# Nanobody replacements against a Xanthomonadaceae TonB domain

A glutamate on one strand of this target, a TonB C-terminal domain-containing protein from Xanthomonadaceae, offers a binder both a charged side chain and a backbone to pair with. All structures and binding outcomes here are computed rather than measured.

Target: MPMQGQMPPPRYPSAALRRGDAGDVVVRVDVDAAGNPGGVTLVQRSGSRDLDRAAMEAVRHWRFHPAQRNGQPIAGSLDIPFEFKPAQ

Starting nanobody: QLQLVETGGGLVKPGGSLRLSCVVSGFSLSNYIMAWVRQAPGKELEWVSDIFSRTDQTYYADSVKGRFTISTDNAKNTLYLQMSSLKPEDTAVYYCARIVFRGNSNKVYWGQGTQVTVSS

Co-folded model of the target and the binder:
């Protein structure tokens, strides 16, 4: 439910990239009825704190389609998977 | 090798139903947000529906709510779009898409699309 064009990618942290850190992160974001992100928690950790933080920070800059109930926007939450791989 | 292959399109009368399938290979679809995106003749791409099957989290565009249902069969690595109460306005090429949020750039991987035509 993220809005297209409102999803700037996470920054691959330089230290993590130099160490070769890689992995998948799943972030849970609370989205208010206006589509703004609120609370952000980790659902799946990558094994690298730097990558996990990068994913969490990225969603704070996103806008979302809010959840709907009976045609009205409401607050909700959703999980966003991220994939960190070194450049290829 | 990553592949997304759509099937199930065709010609159908208004009010009819179709089920689109997207068989994926080279990845497990449950690890990604998967989407159906359509393009009608002369129109921009329209995001129809998406799903994150690990959490059964779904989204529908207002234009299709109540008529379309997105689902997966994770054992078959297959994404579905059940379309009912079809309208001429649903005529488009429908693409299966894999959404990847990744460091420094996001990517969308597309299938080749399947044509749906709703006409008397």
């Amino acid at each position: 439910m993220p809005m297209q064009g409102q999803m700037p990618p996470p920054r691959y942290p330089s230290a993590a990239l130099r160490r070769g850190d890689a992995g998948d992160v799943v972030v849970r974001v609370d989205v208010d009825a206006a589509g703004n992100p609120g609370g952000v928690t980790l659902v799946q950790r990558s094994g690298s704190r730097d990558l996990d933080r990068a994913a969490m920070e990225a969603v704070r800059h996103w806008r979302f389609h809010p959840a709907q109930r009976n045609g009205q926007p409401i607050a909700g939450s959703l999980d966003i998977p991220f994939e960190f791989k070194p450049a290829q | 090798q990553l592949q997304l292959v759509e099937t199930g399109g065709g010609l159908v009368k208004p009010g009819g139903s179709l089920r689109l399938s997207c068989v994926v290979s080279g990845f497990s679809l449950s690890n990604y947000i998967m989407a159906w995106v359509r393009q009608a003749p002369g129109k921009e791409l329209e995001w129809v529906s998406d799903i994150f099957s690990r959490t059964d989290q779904t989204y529908y565009a207002d234009s299709v709510k109540g008529r379309f249902t997105i689902s997966t069969d994770n054992a078959k690595n297959t994404l579905y779009l059940q379309m009912s109460s079809l309208k001429p306005e649903d005529t488009a090429v429908y693409y299966c898409a894999r959404i990847v949020f990744r460091g420094n750039s996001n990517k969308v991987y597309w299938g080749q699309g399947t044509q749906v035509t709703v006409s008397s």

Numbering is sequential along each chain, with no antibody scheme. The glutamate is target E83. The nanobody's CDR3 loop meets it and reaches target M7 through Y12, while CDR2 lies against target L78, D79 and P81.

## Round 1: Q to Y at position 57, Y to D at position 59

In CDR2, Q57 rests on target L78 and D79 and hydrogen-bonds to the latter's backbone, while Y59 contacts target M1 and H65. With both replaced, binding is expected to decrease relative to the start. No reliable pose emerges, leaving the cause open.

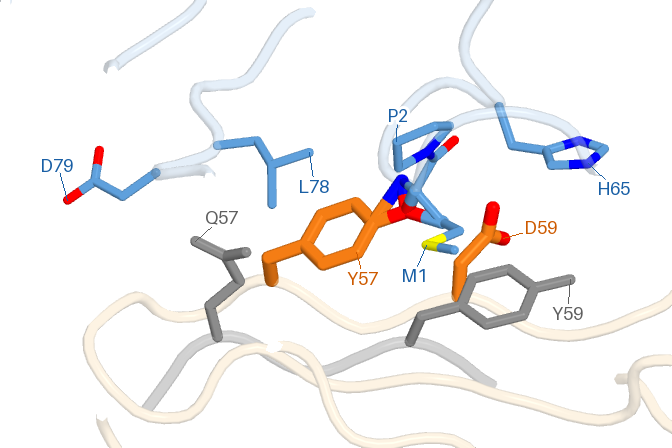
Q to Y at position 57 and Y to D at position 59, old side chains gray and new orange, with target M1, H65, L78 and D79 in blue. Each close-up shows one of several predicted models, with close polar atoms joined by dashes; the text goes by what most predictions agree on, which may be fewer bonds.

## Round 2: F to I at position 52, Q to R at position 57

CDR2's F52 lies against target D79 and P81, and Q57 holds the neighboring target backbone. In the prediction, this variant underperforms the starting design. Its placement is uncertain, and either the lost ring or the altered hydrogen-bonding group could be responsible.

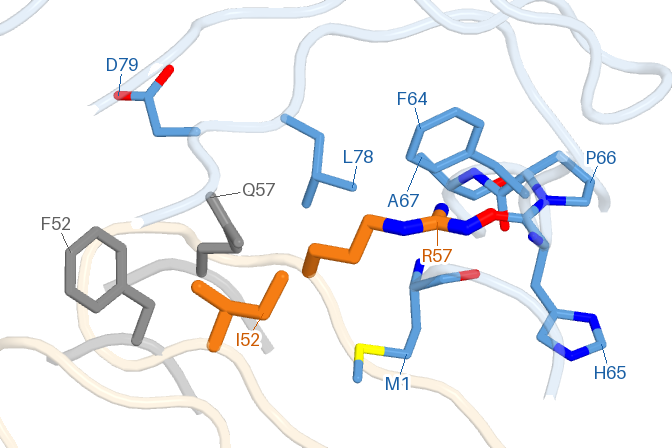
F to I at position 52 and Q to R at position 57, with target L78 and D79.

## Round 3: I to W at position 33, S to G at position 105

I33 in CDR1 contacts target P81, and S105 in CDR3 grazes target P9. Predicted binding strength grows, and this becomes the working design.

W33 reaches target M1, P2 and L78 and hydrogen-bonds to the target backbone at D79, while G105 stays peripheral. Binder G103 gains a backbone bond with target E83, though R54 loses its bond to target Q44 and Q57 its packing on target D79. Tryptophan's broad ring and NH donor probably explain the gain, but neither replacement is tested alone.

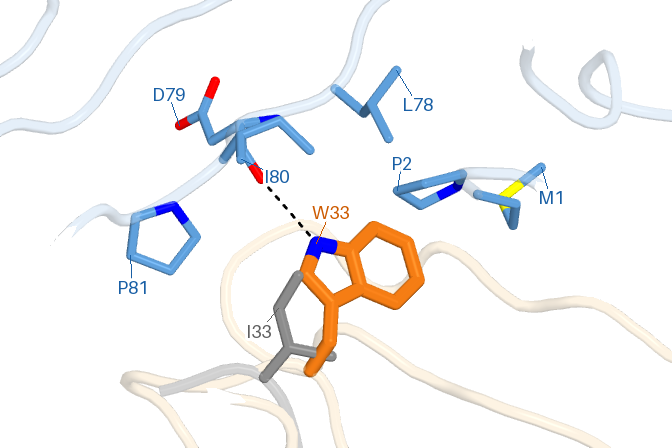
I to W at position 33, with target M1, P2, L78, D79 and P81.

## Round 4: Y to L at position 59, F to Y at position 101

Y59 contacts target M1 and H65. CDR3's F101 sits among target M7, W62, I80 and F82, pairing backbones with E83. Modelling says these replacements greatly weaken the interface, and it yields no dependable pose. A hydroxyl may be costly in F101's nonpolar surroundings, although L59 could contribute.

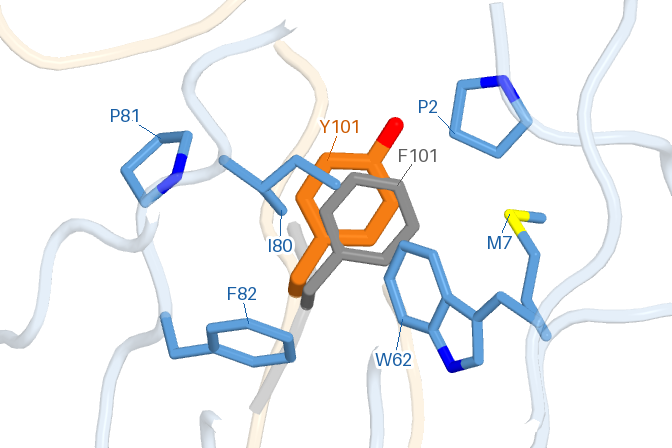
F to Y at position 101, with target M7, W62, I80 and F82.

## Round 5: T to S at position 55, G to P at position 103

CDR2's T55 rests on target D79, and CDR3's G103 pairs backbones with target E83. As modelled, the variant plausibly binds better, and both replacements join the working design.

S55 adds a hydrogen bond to target D79. P103 gives up the backbone bond but settles against target P10, Y12 and F84, a patch suited to its nonpolar ring. These gains apparently outweigh packing lost by binder W47, Y59 and R102 on target Q4, H65 and E83, respectively.

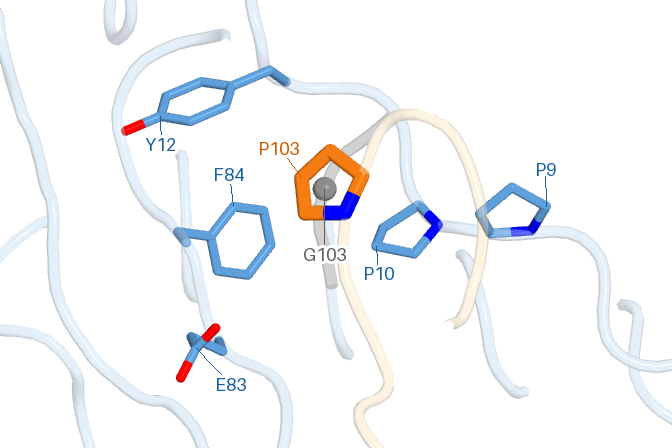
G to P at position 103, with target P10, Y12, E83 and F84.

## Round 6: D to L at position 50, S to R at position 55

CDR2's D50 touches target M1, and S55 hydrogen-bonds to target D79. The replacements are expected to weaken binding.

L50 keeps the same contact. R55 reaches target V43 and forms a salt bridge with target D79, but approaches the positive target R28. That repulsion may matter, as may W33 leaving target M1 and binder R98 losing its salt bridge to target E83.

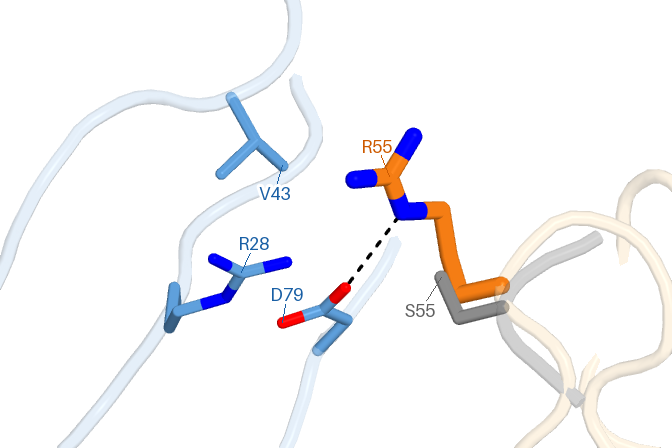
S to R at position 55, with target R28, V43 and D79.

## Round 7: W to Y at position 33, R to H at position 54

W33 contacts target M1, L78 and P81 and bonds to the D79 backbone. CDR2's R54 again bonds to target Q44 in the working design. With both replaced, binding is expected to fall sharply.

Y33 only brushes target P2 and P81, and H54 only brushes target D79, to which S55 no longer hydrogen-bonds. New packing of Q57 on target A67 seems too little to offset this loosening.

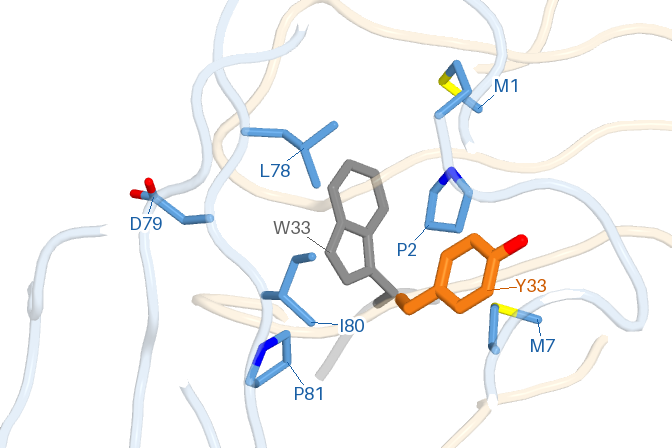
W to Y at position 33, with target P2, L78, D79 and P81.

## Round 8: S to A at position 55, R to K at position 102

S55 bonds to target D79, while CDR3's R102 skims target P9, P10, E83 and Q88. The modelled variant appears to match the working design, which is retained.

A55 still rests on target D79, and K102 remains marginal. Binder Q57 gains a hydrogen bond to that same aspartate, perhaps compensating for the missing serine hydroxyl.

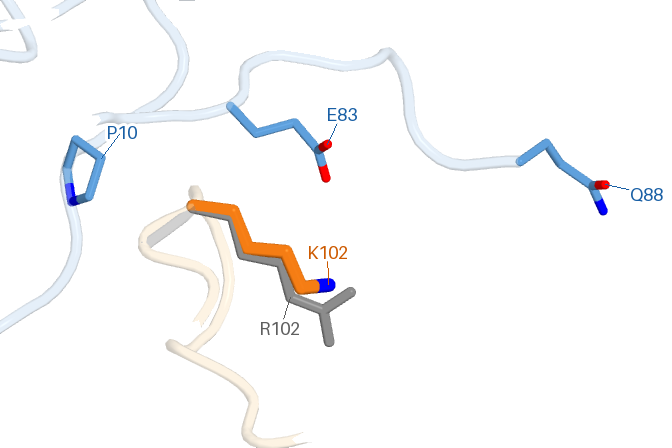
R to K at position 102, with target P10, E83 and Q88.

## Round 9: V to Y at position 100, R to F at position 102

CDR3's V100 lies against target E83, which R102 touches only lightly. Predicted binding strength shrinks greatly. No trustworthy pose is available, so crowding by aromatic rings on both sides of binder F101 is only a possibility.

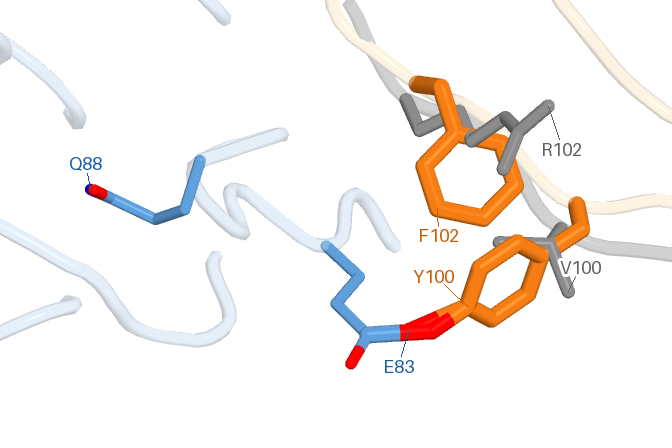
V to Y at position 100 and R to F at position 102, with target E83 and Q88.

## Round 10: V to D at position 100, P to W at position 103

V100 contacts target E83, and P103 covers target P10, Y12 and F84. Modelling indicates a much weaker interface.

D100 puts negative charge beside target E83, whose salt bridge shifts from binder R98 to R102. W103 keeps target Y12 and F84 and bonds to the target backbone at K85, but loses P10. Charge repulsion is a likely cause, possibly compounded by tryptophan's bulk.

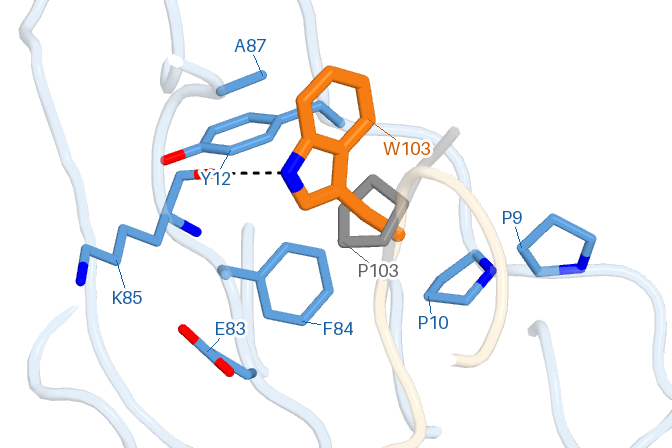
P to W at position 103, with target P10, Y12, F84 and K85.

## Round 11: Q to F at position 57, R to N at position 102

Q57 contacts target L78 and bonds to the D79 backbone, while R102 skims the site around target E83. The variant plausibly binds far worse, according to a prediction that cannot place it reliably. Phenylalanine's inability to supply glutamine's hydrogen bond may contribute.

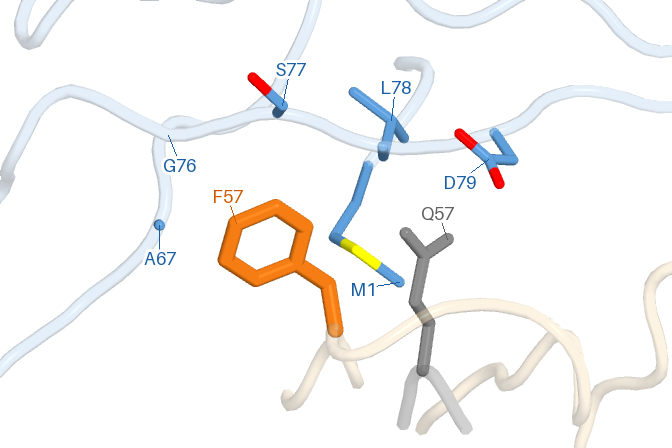
Q to F at position 57, with target S77, L78 and D79.

## Round 12: G to M at position 105, N to Y at position 106

In CDR3, G105 grazes target P9, and N106 bonds to the target backbone at M7. The replacements are expected to leave binding about as is, and are not carried forward.

M105 stays peripheral, while Y106 trades the bond for packing on target M7. Binder D50, Q57 and Y59 gain interactions with target P2, D79 and L78, respectively, as R98 loses its salt bridge to target E83. These changes seem to cancel.

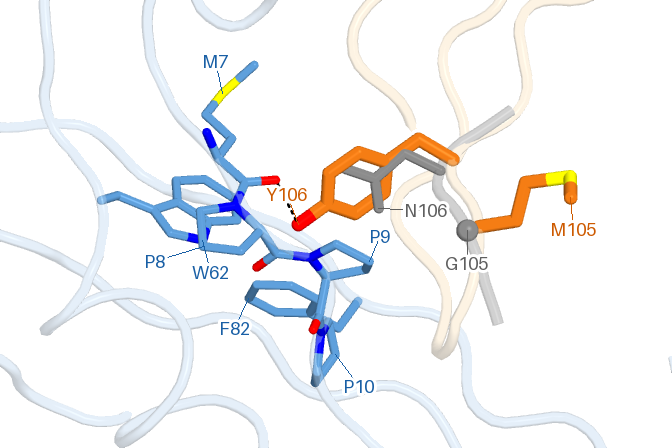
G to M at position 105 and N to Y at position 106, with target M7 and P9.

## Round 13: D to S at position 50, Q to L at position 57

D50 contacts target M1, and Q57 holds target L78 and D79. With both replaced, binding is expected to drop far below that of the working design. The pose is unresolved, though leucine also lacks glutamine's hydrogen-bonding amide.

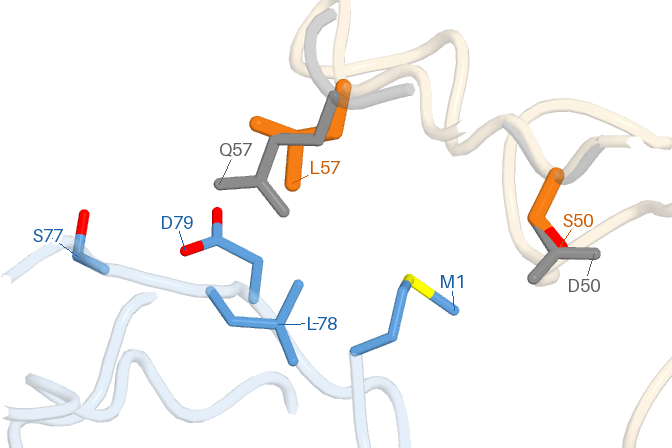
D to S at position 50 and Q to L at position 57, laid onto the earlier design's pose, with target M1, L78 and D79.

## Round 14: F to I at position 52, R to V at position 102

F52 covers target D79 and P81, while R102 makes glancing contacts around target P10 and E83. The variant is predicted to underperform the working design by a wide margin, with no settled pose. Isoleucine at 52 accompanies a loss here as in round 2, suggesting that the flat ring matters.

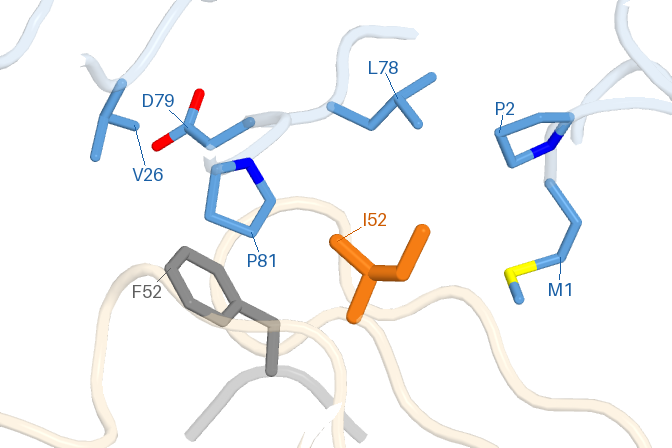
F to I at position 52, with target V26, D79 and P81.

## Round 15: S to G at position 53, P to G at position 103

CDR2's S53 has no consistent target contact, whereas P103 rests on target P10, Y12 and F84. Computed binding strength shrinks steeply. Placement is uncertain, but the glycines may loosen both loops while removing the proline's packing.

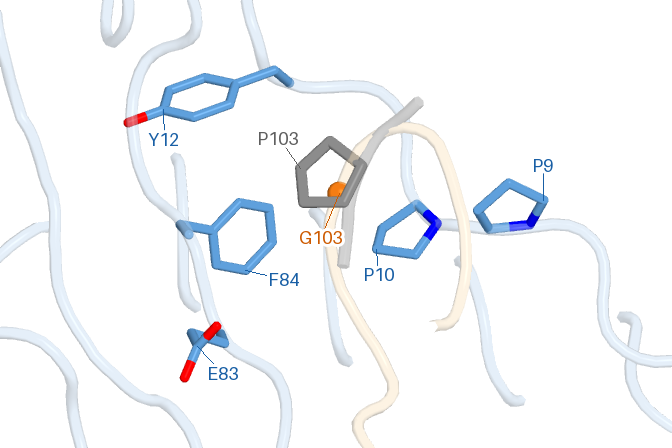
P to G at position 103, with target P10, Y12 and F84.

## Round 16: F to Y at position 52, N to G at position 104

F52 lies on target D79 and P81, and CDR3's N104 by now only brushes target P9 and P10. Modelling says the pair strengthens the interface, and both enter the working design.

Y52 and G104 keep their predecessors' contacts, so these do not explain the gain. Tyrosine preserves the ring, and glycine might ease the turn after binder P103.

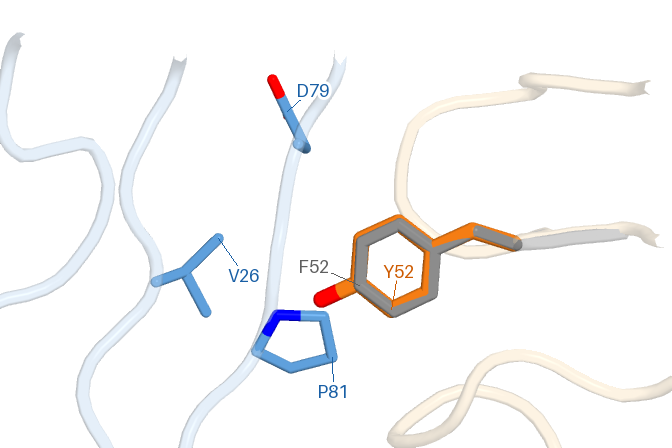
F to Y at position 52, with target V26, D79 and P81.

## Round 17: Y to N at position 52, F to Y at position 101

Y52 covers target D79 and P81, while F101 sits against target W62, I80 and F82 and pairs backbones with E83. As modelled, the variant plausibly binds much worse, and no convincing pose emerges. Losing the ring at 52, burying a hydroxyl at 101, or both could be responsible.

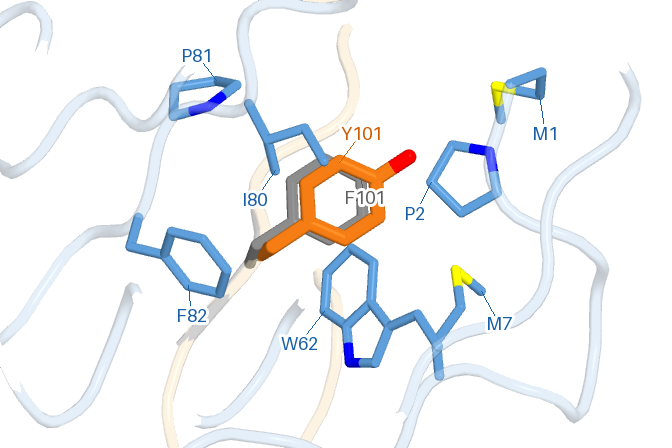
F to Y at position 101, with target W62, I80 and F82.

## Round 18: R to L at position 54, P to K at position 103

R54 bonds to target Q44, and P103 contacts target P10, Y12 and F84. The replacements are expected to weaken binding greatly. The new contacts cannot be read reliably, but leucine cannot make arginine's bond, and flexible, charged lysine seems poorly suited to proline's patch.

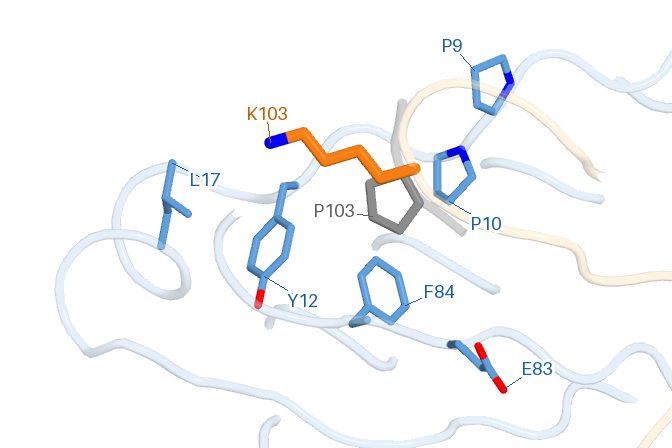
P to K at position 103, with target P10, Y12 and F84.

## The resulting design

The best design comes from round 16. It differs from the start at W33, Y52, S55, P103, G104 and G105 and is predicted to bind far better, with moderate confidence in the modelled interface.

Final nanobody: QLQLVETGGGLVKPGGSLRLSCVVSGFSLSNYWMAWVRQAPGKELEWVSDIYSRSDQTYYADSVKGRFTISTDNAKNTLYLQMSSLKPEDTAVYYCARIVFRPGGNKVYWGQGTQVTVSS

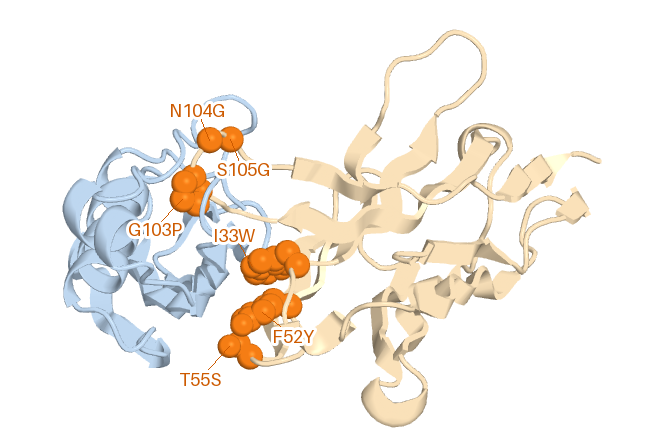
The final complex, with the target pale blue, the binder pale orange and side chains that differ from the start as orange spheres.

## What this target wants

The predictions favor a binder that follows the target strand from L78 to F84, combining backbone hydrogen bonds with ring packing. Because replacements come in pairs, individual preferences remain inferences.

In CDR3, they favor phenylalanine at 101 against target W62, I80 and F82, proline at 103 against target P10, Y12 and F84, and a compact, uncharged residue at 100 beside target E83. In CDR1 and CDR2, they favor tryptophan at 33 and glutamine at 57, both bonding to the target backbone at D79, with an aromatic ring at 52 and a small residue at 55. Binder Y32 and R54 add hydrogen bonds to target E83 and Q44, respectively. Positions 105 and 106 appear tolerant, as does 102 toward lysine.

The predictions argue against tyrosine at 33 or 101, an acid or a bulky ring at 100, arginine at 55 near target R28, and giving up the ring at 52, the amide at 57 or the proline at 103.